# Binder variants against a bacterial metallopeptidase family protein

Target, a metallopeptidase family protein from Bacteria: MNRQDFIALVERSWAAIPGEFLERVDNLSLQVEDWADVETLAEVGFEDPRDLLGFYRGLPLDERGFDQLPGLPDVIVLYQRAIEEYARESGEGLLRVIRETLLHELAHYFGFSEEEMDHIEAHWAESGH

Starting design, a 63-residue minibinder: MKRIILTKEEREELQRFGDELFEALMEAKREGDEEEFERAKRMLMRVFYILIMAEDLEEWLRQ

Co-folded model of the target and the binder:
Amino acid sequence: MNRQDFIALVERSWAAIPGEFLERVDNLSLQVEDWADVETLAEVGFEDPRDLLGFYRGLPLDERGFDQLPGLPDVIVLYQRAIEEYARESGEGLLRVIRETLLHELAHYFGFSEEEMDHIEAHWAESGH
Amino acid sequence: MKRIILTKEEREELQRFGDELFEALMEAKREGDEEEFERAKRMLMRVFYILIMAEDLEEWLRQ
């Protein structure tokens, strides 16, 4: 799809977040790019840009509260072409893949590791707790 | 994976709960209460998960 229509789906997903969070997280920007670049891929240990759907770029792990003075902005990047390719190959709806990708990068913003995120998602899927 | 479907009222209630959790998170940070901070953080991410992944009942019925 064209970039503007893709951005609209991303913004729709973003708008679902609680309003108090959105008003106070002014140091976090949301960006869309076609593909991850070589440097970003190398940073996460990938070679194929199709393997990286999103990326969180932020301050070191010890930068935690929402009460810290602004420094370099935290950025969530969604990679449109990787997301579209994944959606086509997996058979998942494009909006669903966007939502999953966004949630994964938000977890990094909150400081969850990949392992912690896997456990949290499994727990959420059980939901009967 | 099961679909999550919310009414408008359920979505609004959950967003308000998310706002309360965010305030609790900020309070815990100010007080240095690490245990409460981690608890609020996990709960808030669960709220984000539900809100982001959920479909609106009205749109679902229009399919």

The structures and the binding outcomes on this page are both computed, the outcomes being derived from interface scores on predicted structures; nothing here has been measured.

## Q15W + M26V + R46I + M53D

This variant makes four substitutions in the starting design. On the binder's first helix, Gln15 hydrogen-bonds through its side chain to the backbone of the target's Ala16, while Met26 has no steady contact. On the second helix, Arg46 just grazes the target's Trp124, and Met53 lies against the target's Arg96, Arg99, Glu100 and Leu103.

The calculation strongly disfavors the combination, and the working design stays as it is. The model no longer places the binder with confidence, so there are no new contacts to read. M53D may contribute, since a short, charged Asp is a poor replacement for a long, greasy Met beside Leu103, but the four changes can't be separated.

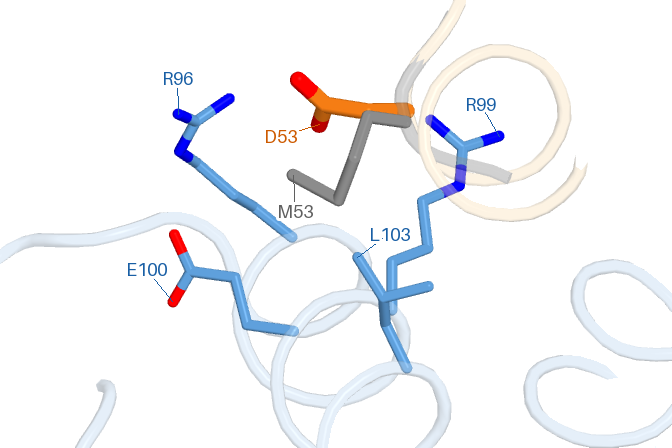
Close-up of M53D drawn on the earlier design's pose, with the old side chain gray, the new one orange, and the target's Arg96, Arg99, Glu100 and Leu103 blue. Dashes in these pictures mark polar contacts in a single prediction; the discussion ignores those that don't recur across predictions.

## A54Y

Ala54 sits in the loop after the binder's second helix, where it makes only slight contact with the target's Arg99. The substitution puts a large aromatic ring in place of a single methyl group.

A54Y is disfavored by the calculation and is not carried forward. The predicted placement becomes uncertain, leaving no reliable contacts for Tyr54. The added bulk may be hard to fit at this edge of the interface.

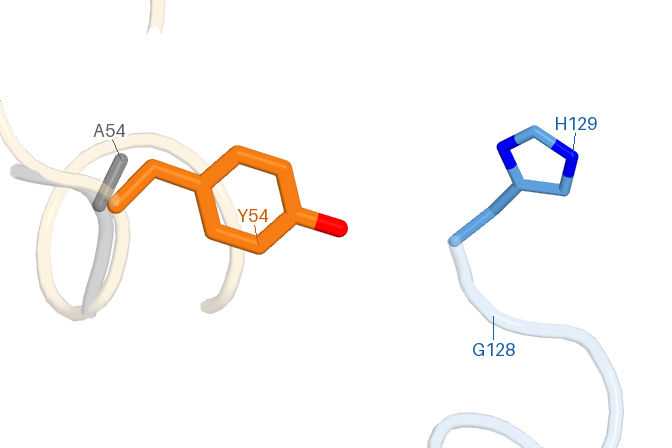
Close-up of A54Y with the target's Gly128 and His129.

## K41M

Lys41, on the binder's second helix, rests its side chain along two aromatic residues of the target, Phe110 and Phe112. Met is also long and flexible, but it carries no charge.

Even as a single change, this is strongly disfavored, so Lys41 stays. No dependable pose is predicted for the variant. The contacts don't explain the size of the effect, because Met would seem able to lie against the same two rings.

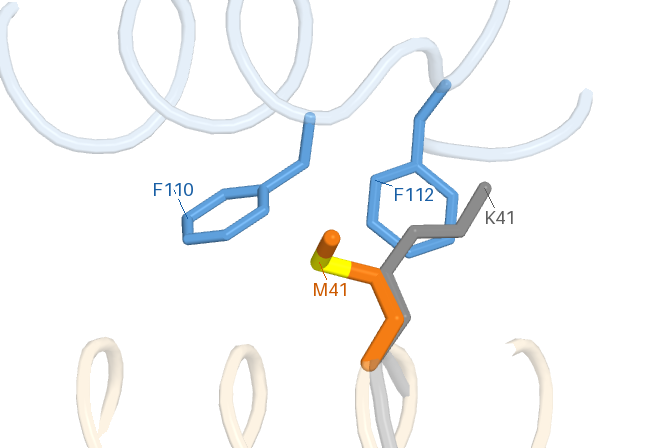
Close-up of K41M drawn on the earlier design's pose, with the target's Phe110 and Phe112.

## M45F

Met45 is near the middle of the second helix, in a greasy part of the interface. It touches the target's Leu106, Ala107, Phe110, Phe112 and Trp124.

The calculation favors M45F, which becomes part of the working design. Phe45 keeps all five contacts and adds the target's Leu103. The likely reason is that a flat aromatic ring suits a pocket lined with leucines and other aromatic rings. As the only change made, the substitution can take the credit for this predicted gain.

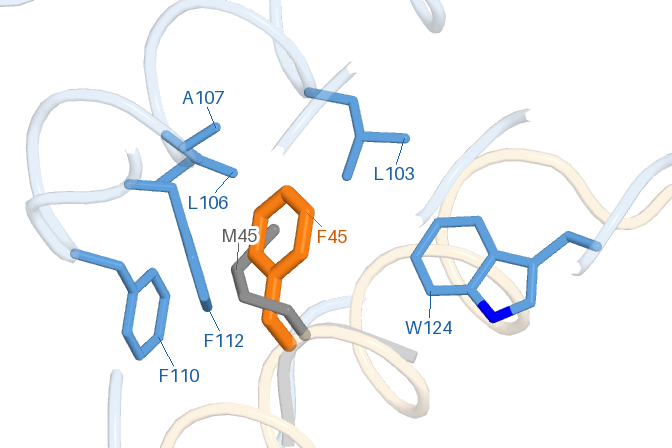
Close-up of M45F with the target's Leu103, Leu106, Ala107, Phe110, Phe112 and Trp124.

## Q15K + F22Y + F45R + L51I

Gln15 still hydrogen-bonds to the backbone of the target's Ala16. Phe22, on the first helix, lies against the target's Glu20, Phe21 and Arg24; Phe45 fills the greasy pocket just described; and Leu51, on the second helix, touches the target's Ala16 and Pro18.

Together these substitutions are strongly disfavored, and none is kept. The binder's placement is again uncertain. F45R is a plausible contributor, since it brings a positive charge into a mostly greasy pocket, though the variant doesn't isolate it.

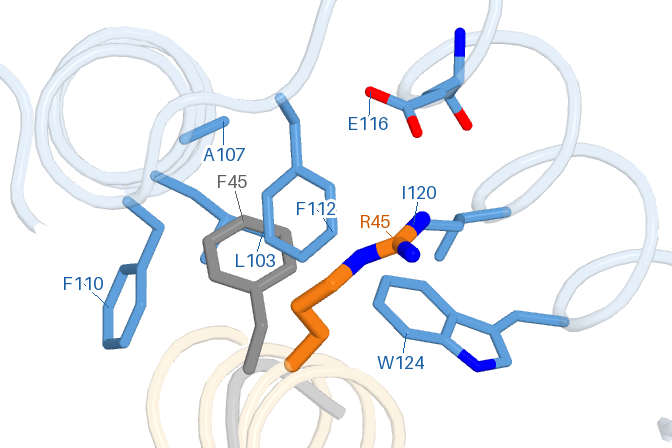
Close-up of F45R drawn on the earlier design's pose, with the target's Leu103, Ala107, Phe110, Phe112, Glu116, Ile120 and Trp124.

## F22Q + F37Y + K41F + F45Y

Here Phe22, Lys41 and Phe45 start from the contacts already described. Phe37, at the start of the second helix, touches the target's Asp62.

The calculation rates this variant level with the working design, which is left unchanged. The binder settles into a different predicted pose. Gln22 hydrogen-bonds to the target's Glu20, Tyr37 moves to Arg24, and Phe41 meets Phe21, Arg24 and Phe110. Tyr45 keeps much of the greasy contact and adds a side-chain hydrogen bond to the backbone of Leu103. Gains and losses may cancel, but the shifted pose prevents a residue-by-residue accounting.

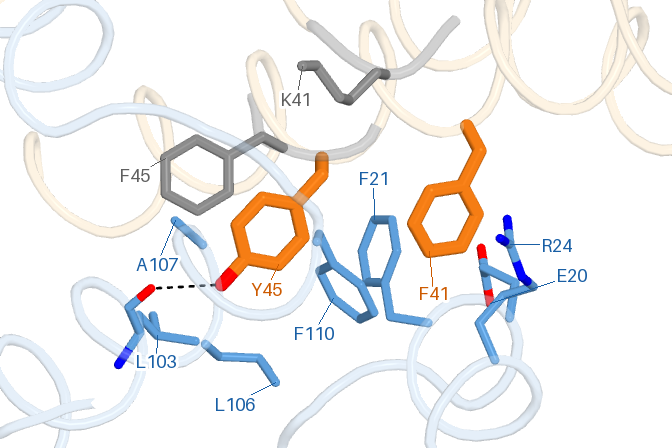
Close-up of F45Y and K41F with the target's Glu20, Phe21, Arg24, Leu103, Leu106, Ala107 and Phe110.

## F22T + M26F + F48I

Phe22 touches the target's Glu20, Phe21 and Arg24, whereas Met26 only brushes Arg24 and Phe66. Phe48, on the second helix, sits among the target's Ile17, Pro18, Phe21 and Phe110.

This trio is favored, and all three substitutions enter the working design. Thr22 keeps Glu20 and Phe21, Phe26 now lies against Arg24 and Leu61, and Ile48 holds the same four neighbors as before. Elsewhere, the binder's Phe37 reaches Leu61 and its Leu44 reaches Phe21, while Asp19 loses a hydrogen bond to the backbone of Gly19. The extra greasy contact around Leu61 may help, but the credit belongs to the set.

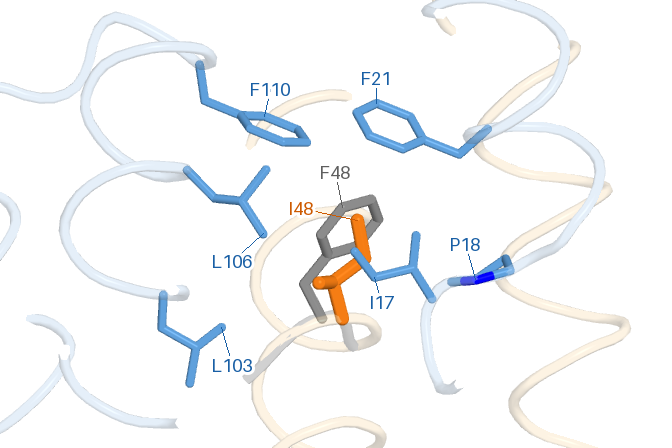
Close-up of F48I with the target's Ile17, Pro18, Phe21, Leu103, Leu106 and Phe110.

## D19E + T22F + F45R

Asp19, on the first helix, hydrogen-bonds through its side chain to the backbone of the target's Glu20. Thr22 touches Glu20 and Phe21. Phe45 now contacts Ile120 as well as Leu103, Leu106, Ala107, Phe110 and Phe112.

The result is strongly disfavored, so the working design is retained. No confident placement emerges. A charged Arg in the pocket of Phe45 is again a reasonable suspect, but the other two changes could also matter.

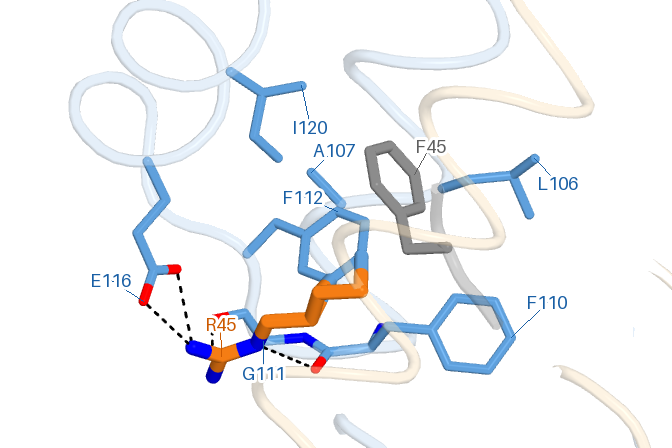
Close-up of F45R with the target's Leu106, Ala107, Phe110, Gly111, Phe112, Glu116 and Ile120.

## K2Y + K41E + I48L

Lys2, in the binder's leading loop, has no steady contact. Lys41 lies along the target's Phe110 and Phe112, and Ile48 is surrounded by Ile17, Pro18, Phe21 and Phe110.

These changes are strongly disfavored together and are dropped. The model can't settle on a pose, so the contacts don't show which substitution matters most. K41E reverses a charge, while I48L keeps the side chain greasy but changes its shape.

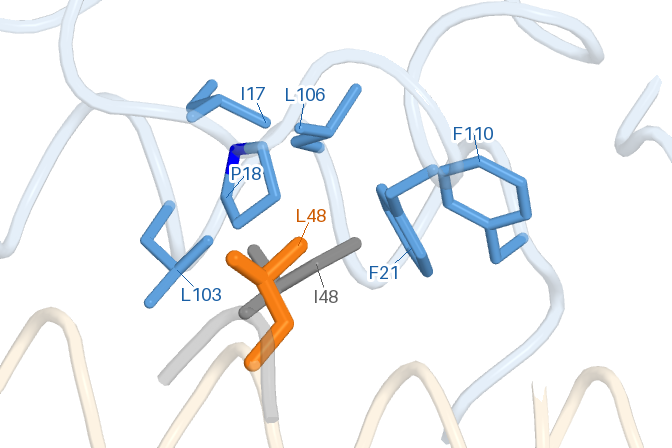
Close-up of I48L with the target's Ile17, Pro18, Phe21, Leu103, Leu106 and Phe110.

## T22Y + F45R + I48A + I52L

Thr22, Phe45 and Ile48 begin with the contacts listed above. Ile52, further along the second helix, touches the target's Ile17, Arg99 and Leu103, and its backbone hydrogen-bonds to Arg99.

The calculation disfavors this variant, and the working design stands. The pose shifts. Tyr22 has no steady contact, and Ala48 only grazes Phe21. Arg45 finds polar partners, with a hydrogen bond to the backbone of Gly111 and a salt bridge to Glu116, but of its former greasy neighbors it keeps only Phe112. Leu52 moves to Phe21, Ala107 and Phe110. The loss of greasy contact at positions 45 and 48 probably outweighs the new polar links.

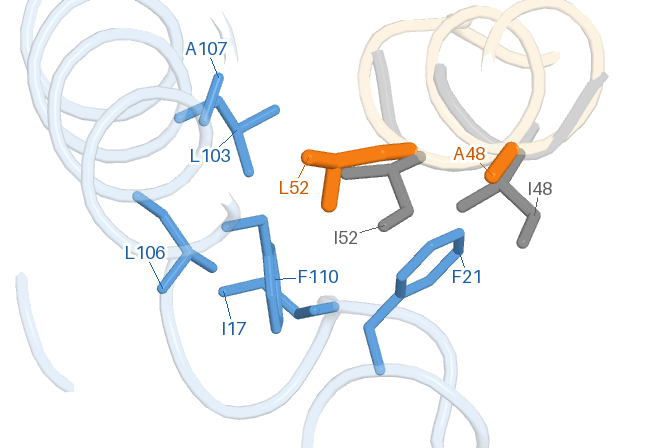
Close-up of I52L and I48A with the target's Ile17, Phe21, Leu103, Leu106, Ala107 and Phe110.

## K2R + K41R + R46E + I52V

Lys2 is free of the target. Lys41 covers Phe110 and Phe112, Arg46 touches Trp124, and Ile52 has the contacts given in the previous variant.

This combination is favored, and all four substitutions join the working design. Arg2 now touches Gly128. Arg41 stays on both rings and adds a side-chain hydrogen bond to the backbone of Phe110. Glu46 has no steady contact, and Val52 gives up Ile17 but keeps Arg99, Leu103 and the backbone hydrogen bond. The binder's Ile48 also gains Leu106. The added bond from Arg41 may help, though the variant doesn't test it alone.

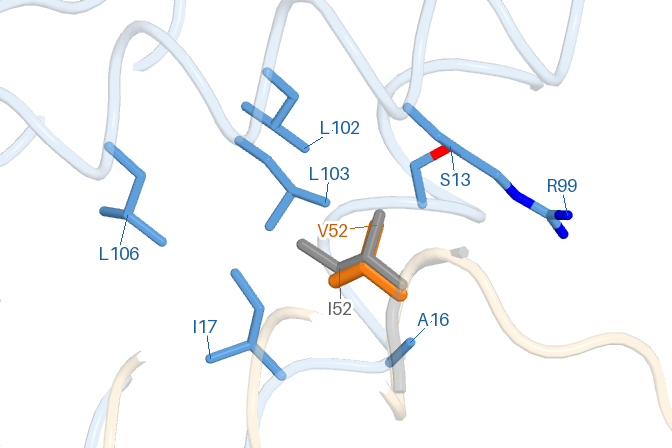
Close-up of I52V with the target's Ser13, Ala16, Ile17, Arg99, Leu102, Leu103 and Leu106.

## R2N + F26H + F45V + Y49R

Arg2 touches the target's Gly128, and Phe26 lies on Arg24 and Leu61. Phe45 occupies its greasy pocket, while Tyr49, one helical turn later, touches Leu103 and Trp124.

The set is strongly disfavored and goes no further. The predicted placement is unreliable. Three aromatic side chains are lost or replaced by more polar or smaller ones, which probably weakens the greasy contact, but their shares can't be divided.

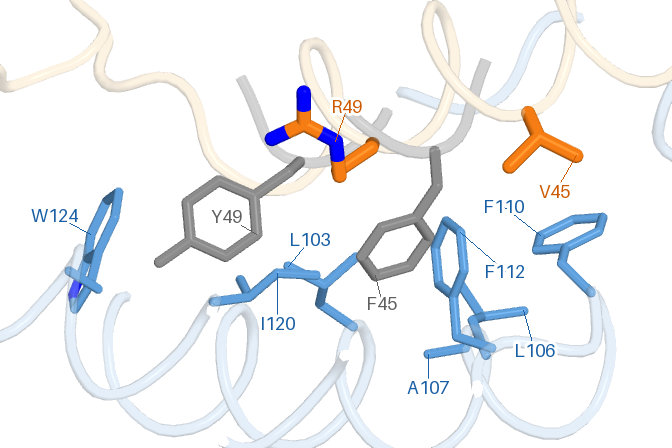
Close-up of F45V and Y49R with the target's Leu103, Leu106, Ala107, Phe110, Phe112, Ile120 and Trp124.

## R2K + F26Y + F37A + A54E

Arg2 and Phe26 start as before. Phe37 touches the target's Leu61 and Asp62, and Ala54 grazes Arg99.

Strongly disfavored, this variant leaves the working design unchanged. Lys2 makes slight contact with Arg96, Tyr26 touches Arg24 and Phe66, Ala37 touches nothing steadily, and Glu54 still only grazes Arg99. The binder's Arg41 gains Asp62, but Lys29 loses Arg64, Arg30 loses Phe66 and Ile48 loses Leu106. Shrinking Phe37 to Ala likely costs greasy contact with Leu61, perhaps only part of the story.

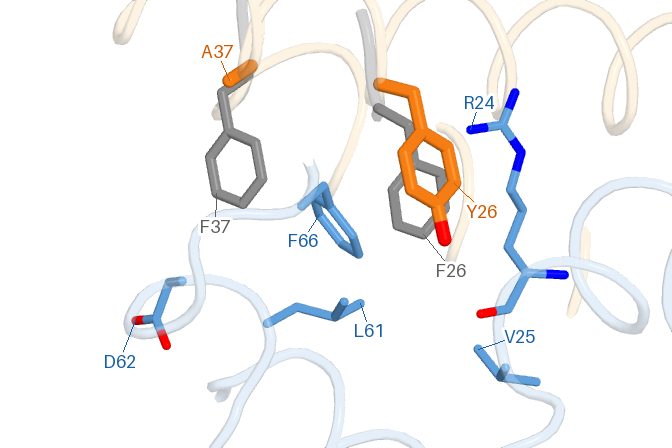
Close-up of F26Y and F37A with the target's Arg24, Val25, Leu61, Asp62 and Phe66.

## W60Y

Trp60 is in the binder's short third helix and has no steady contact with the target. The substitution exchanges one aromatic side chain for a smaller one.

The calculation is indifferent to it, and Trp60 is kept. Tyr60 doesn't touch the target either, which fits the lack of effect.

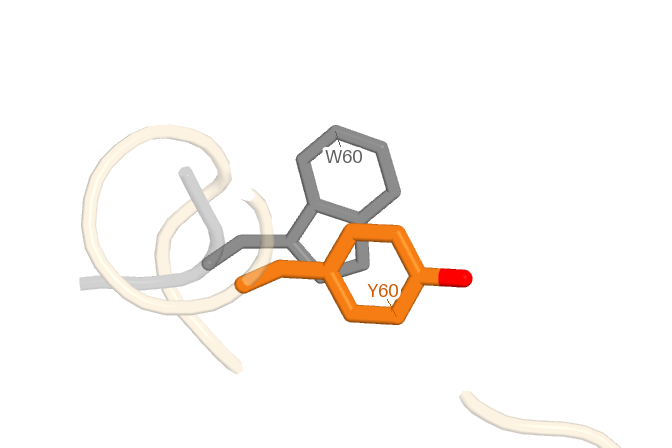
Close-up of W60Y, where no target residue is close enough to be drawn.

## M1I + R30K + L51H + M53L

Met1, in the leading loop, touches the target's Arg96. Arg30, on the first helix, lies on Phe66, and Leu51 touches Pro18. Met53 spans Arg96, Arg99, Glu100 and Leu103.

Taken together, the changes are strongly disfavored, and the working design remains in place. Ile1 adds Glu100, and Lys30 keeps Phe66. His51 exchanges Pro18 for a side-chain hydrogen bond to the backbone of Ala16, and Leu53 keeps only Arg99 and Leu103. The binder's Gln15 and Asp19 lose their hydrogen bonds to the target's backbone, and Lys29 loses Arg64. Those lost polar links may explain part of the drop.

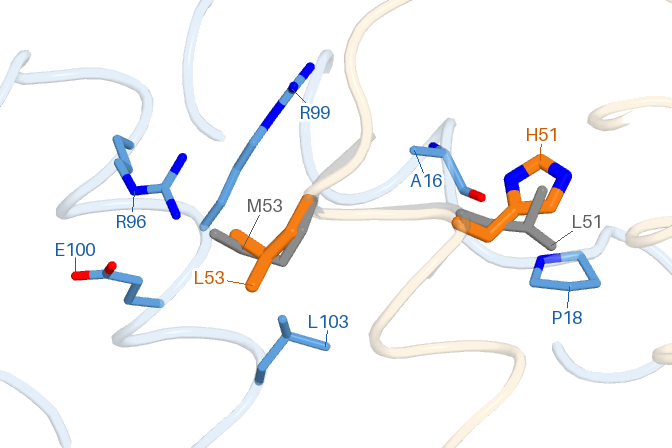
Close-up of M53L and L51H with the target's Ala16, Pro18, Arg96, Arg99, Glu100 and Leu103.

## G18D + E23A + K29E

All three positions are on the first helix. Gly18 grazes the target's Pro18. Glu23 forms a salt bridge with Arg24, although it also sits close to the like-charged Glu20. Lys29 touches Arg64, and its side chain hydrogen-bonds to the backbone of Leu61 and Arg64.

The calculation strongly disfavors the variant, and nothing is carried forward. No trustworthy pose is predicted. Reversing the charge at Lys29 probably disrupts its polar contacts, but the other substitutions may share the blame.

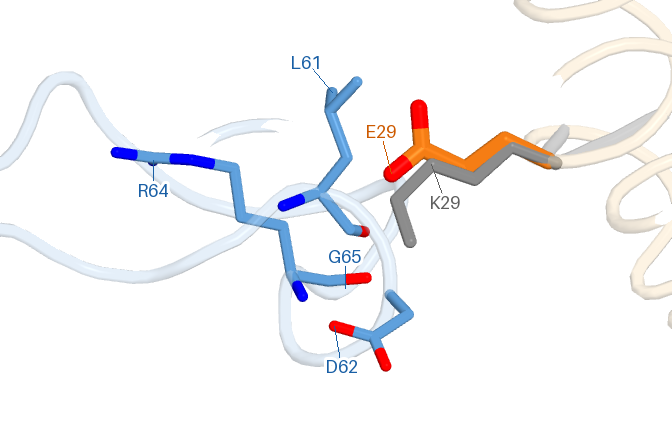
Close-up of K29E drawn on the earlier design's pose, with the target's Leu61, Asp62, Arg64 and Gly65.

## K29R + R30E + F45R

Lys29 and Phe45 have the contacts already described, and Arg30 lies on the target's Phe66.

This variant is disfavored, and the working design is kept. Arg29 touches Leu61 but loses the backbone hydrogen bonds, and Glu30 has no steady contact. Arg45 retains Ala107 and Phe112, picks up Met117, and loses the rest of its pocket. The binder's Glu23 also loses its salt bridge to Arg24. Reduced greasy contact at position 45 is a likely factor, alongside the changes at 29 and 30.

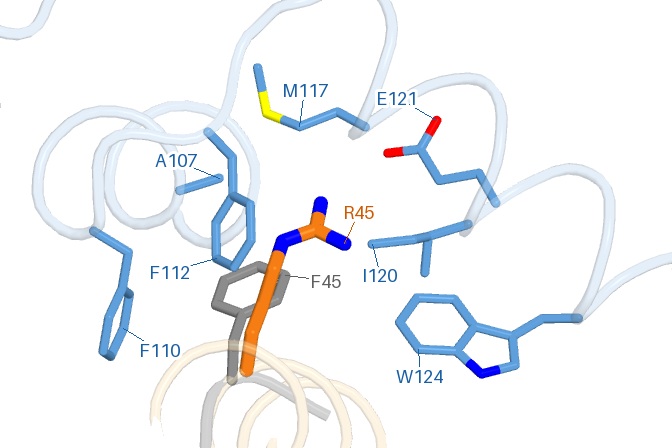
Close-up of F45R with the target's Ala107, Phe110, Phe112, Met117, Ile120, Glu121 and Trp124.

## F37Y

Phe37 touches the target's Leu61 and Asp62. Tyr differs from it only by a hydroxyl group.

By the calculation, the variant and the working design are on a par, so Phe37 stays. Tyr37 keeps Asp62 but loses Leu61, and the salt bridge between the binder's Glu23 and the target's Arg24 disappears. Keeping the aromatic ring may be enough to hold the prediction steady.

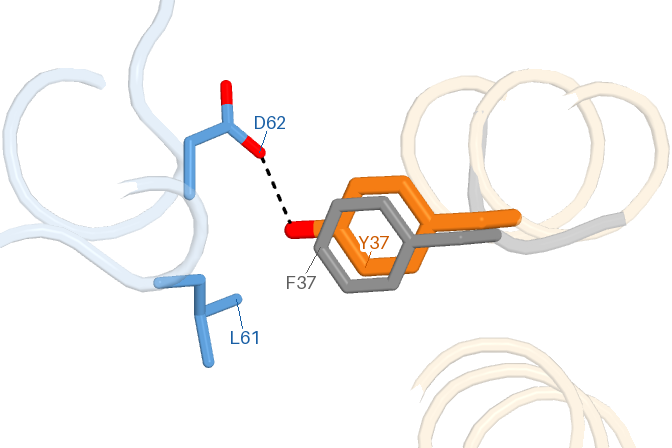
Close-up of F37Y with the target's Leu61 and Asp62.

## The best design

The overall best is the working design reached with K2R + K41R + R46E + I52V, which also carries M45F and F22T + M26F + F48I. The calculation strongly favors it over the starting design, and its interface is predicted with confidence.

Final design: MRRIILTKEEREELQRFGDELTEALFEAKREGDEEEFERARRMLFEVIYILVMAEDLEEWLRQ

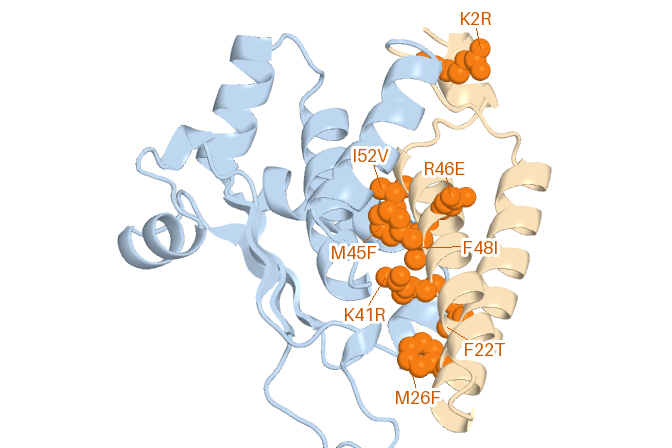
The whole final complex, with the target pale blue, the binder pale orange, and the side chains that differ from the start shown as orange spheres.

## What this target wants from a binder

The predictions favor a greasy second helix set against the target's Leu103, Leu106, Phe110 and Phe112. Position 45 is the clearest case: it wants an aromatic side chain. Phe improves on Met by itself, and Tyr is tolerated in a mixed variant. Arg appears there only in disfavored variants, always with other changes, and Val does so once.

Position 48 appears to suit Ile; Leu and Ala both occur in disfavored sets. Val works at 52 within a favored set, where it keeps the backbone hydrogen bond to Arg99. Met53 and Leu51 are best left alone, on evidence that comes only from combinations. Position 37 accepts Phe or Tyr, while Ala there belongs to a disfavored set.

At position 41, a long, positively charged side chain is the safest choice. Met is strongly disfavored by itself, Glu falls in a disfavored set, and Phe is tolerated only alongside other changes in a shifted pose.

On the first helix, Gln15, Asp19 and Lys29 offer side-chain hydrogen bonds to the target's backbone that seem worth preserving. Thr22 and Phe26 arrive together in a favored set. Avoid a bulky Tyr at position 54. Position 60, away from the target, accepts Trp or Tyr equally well.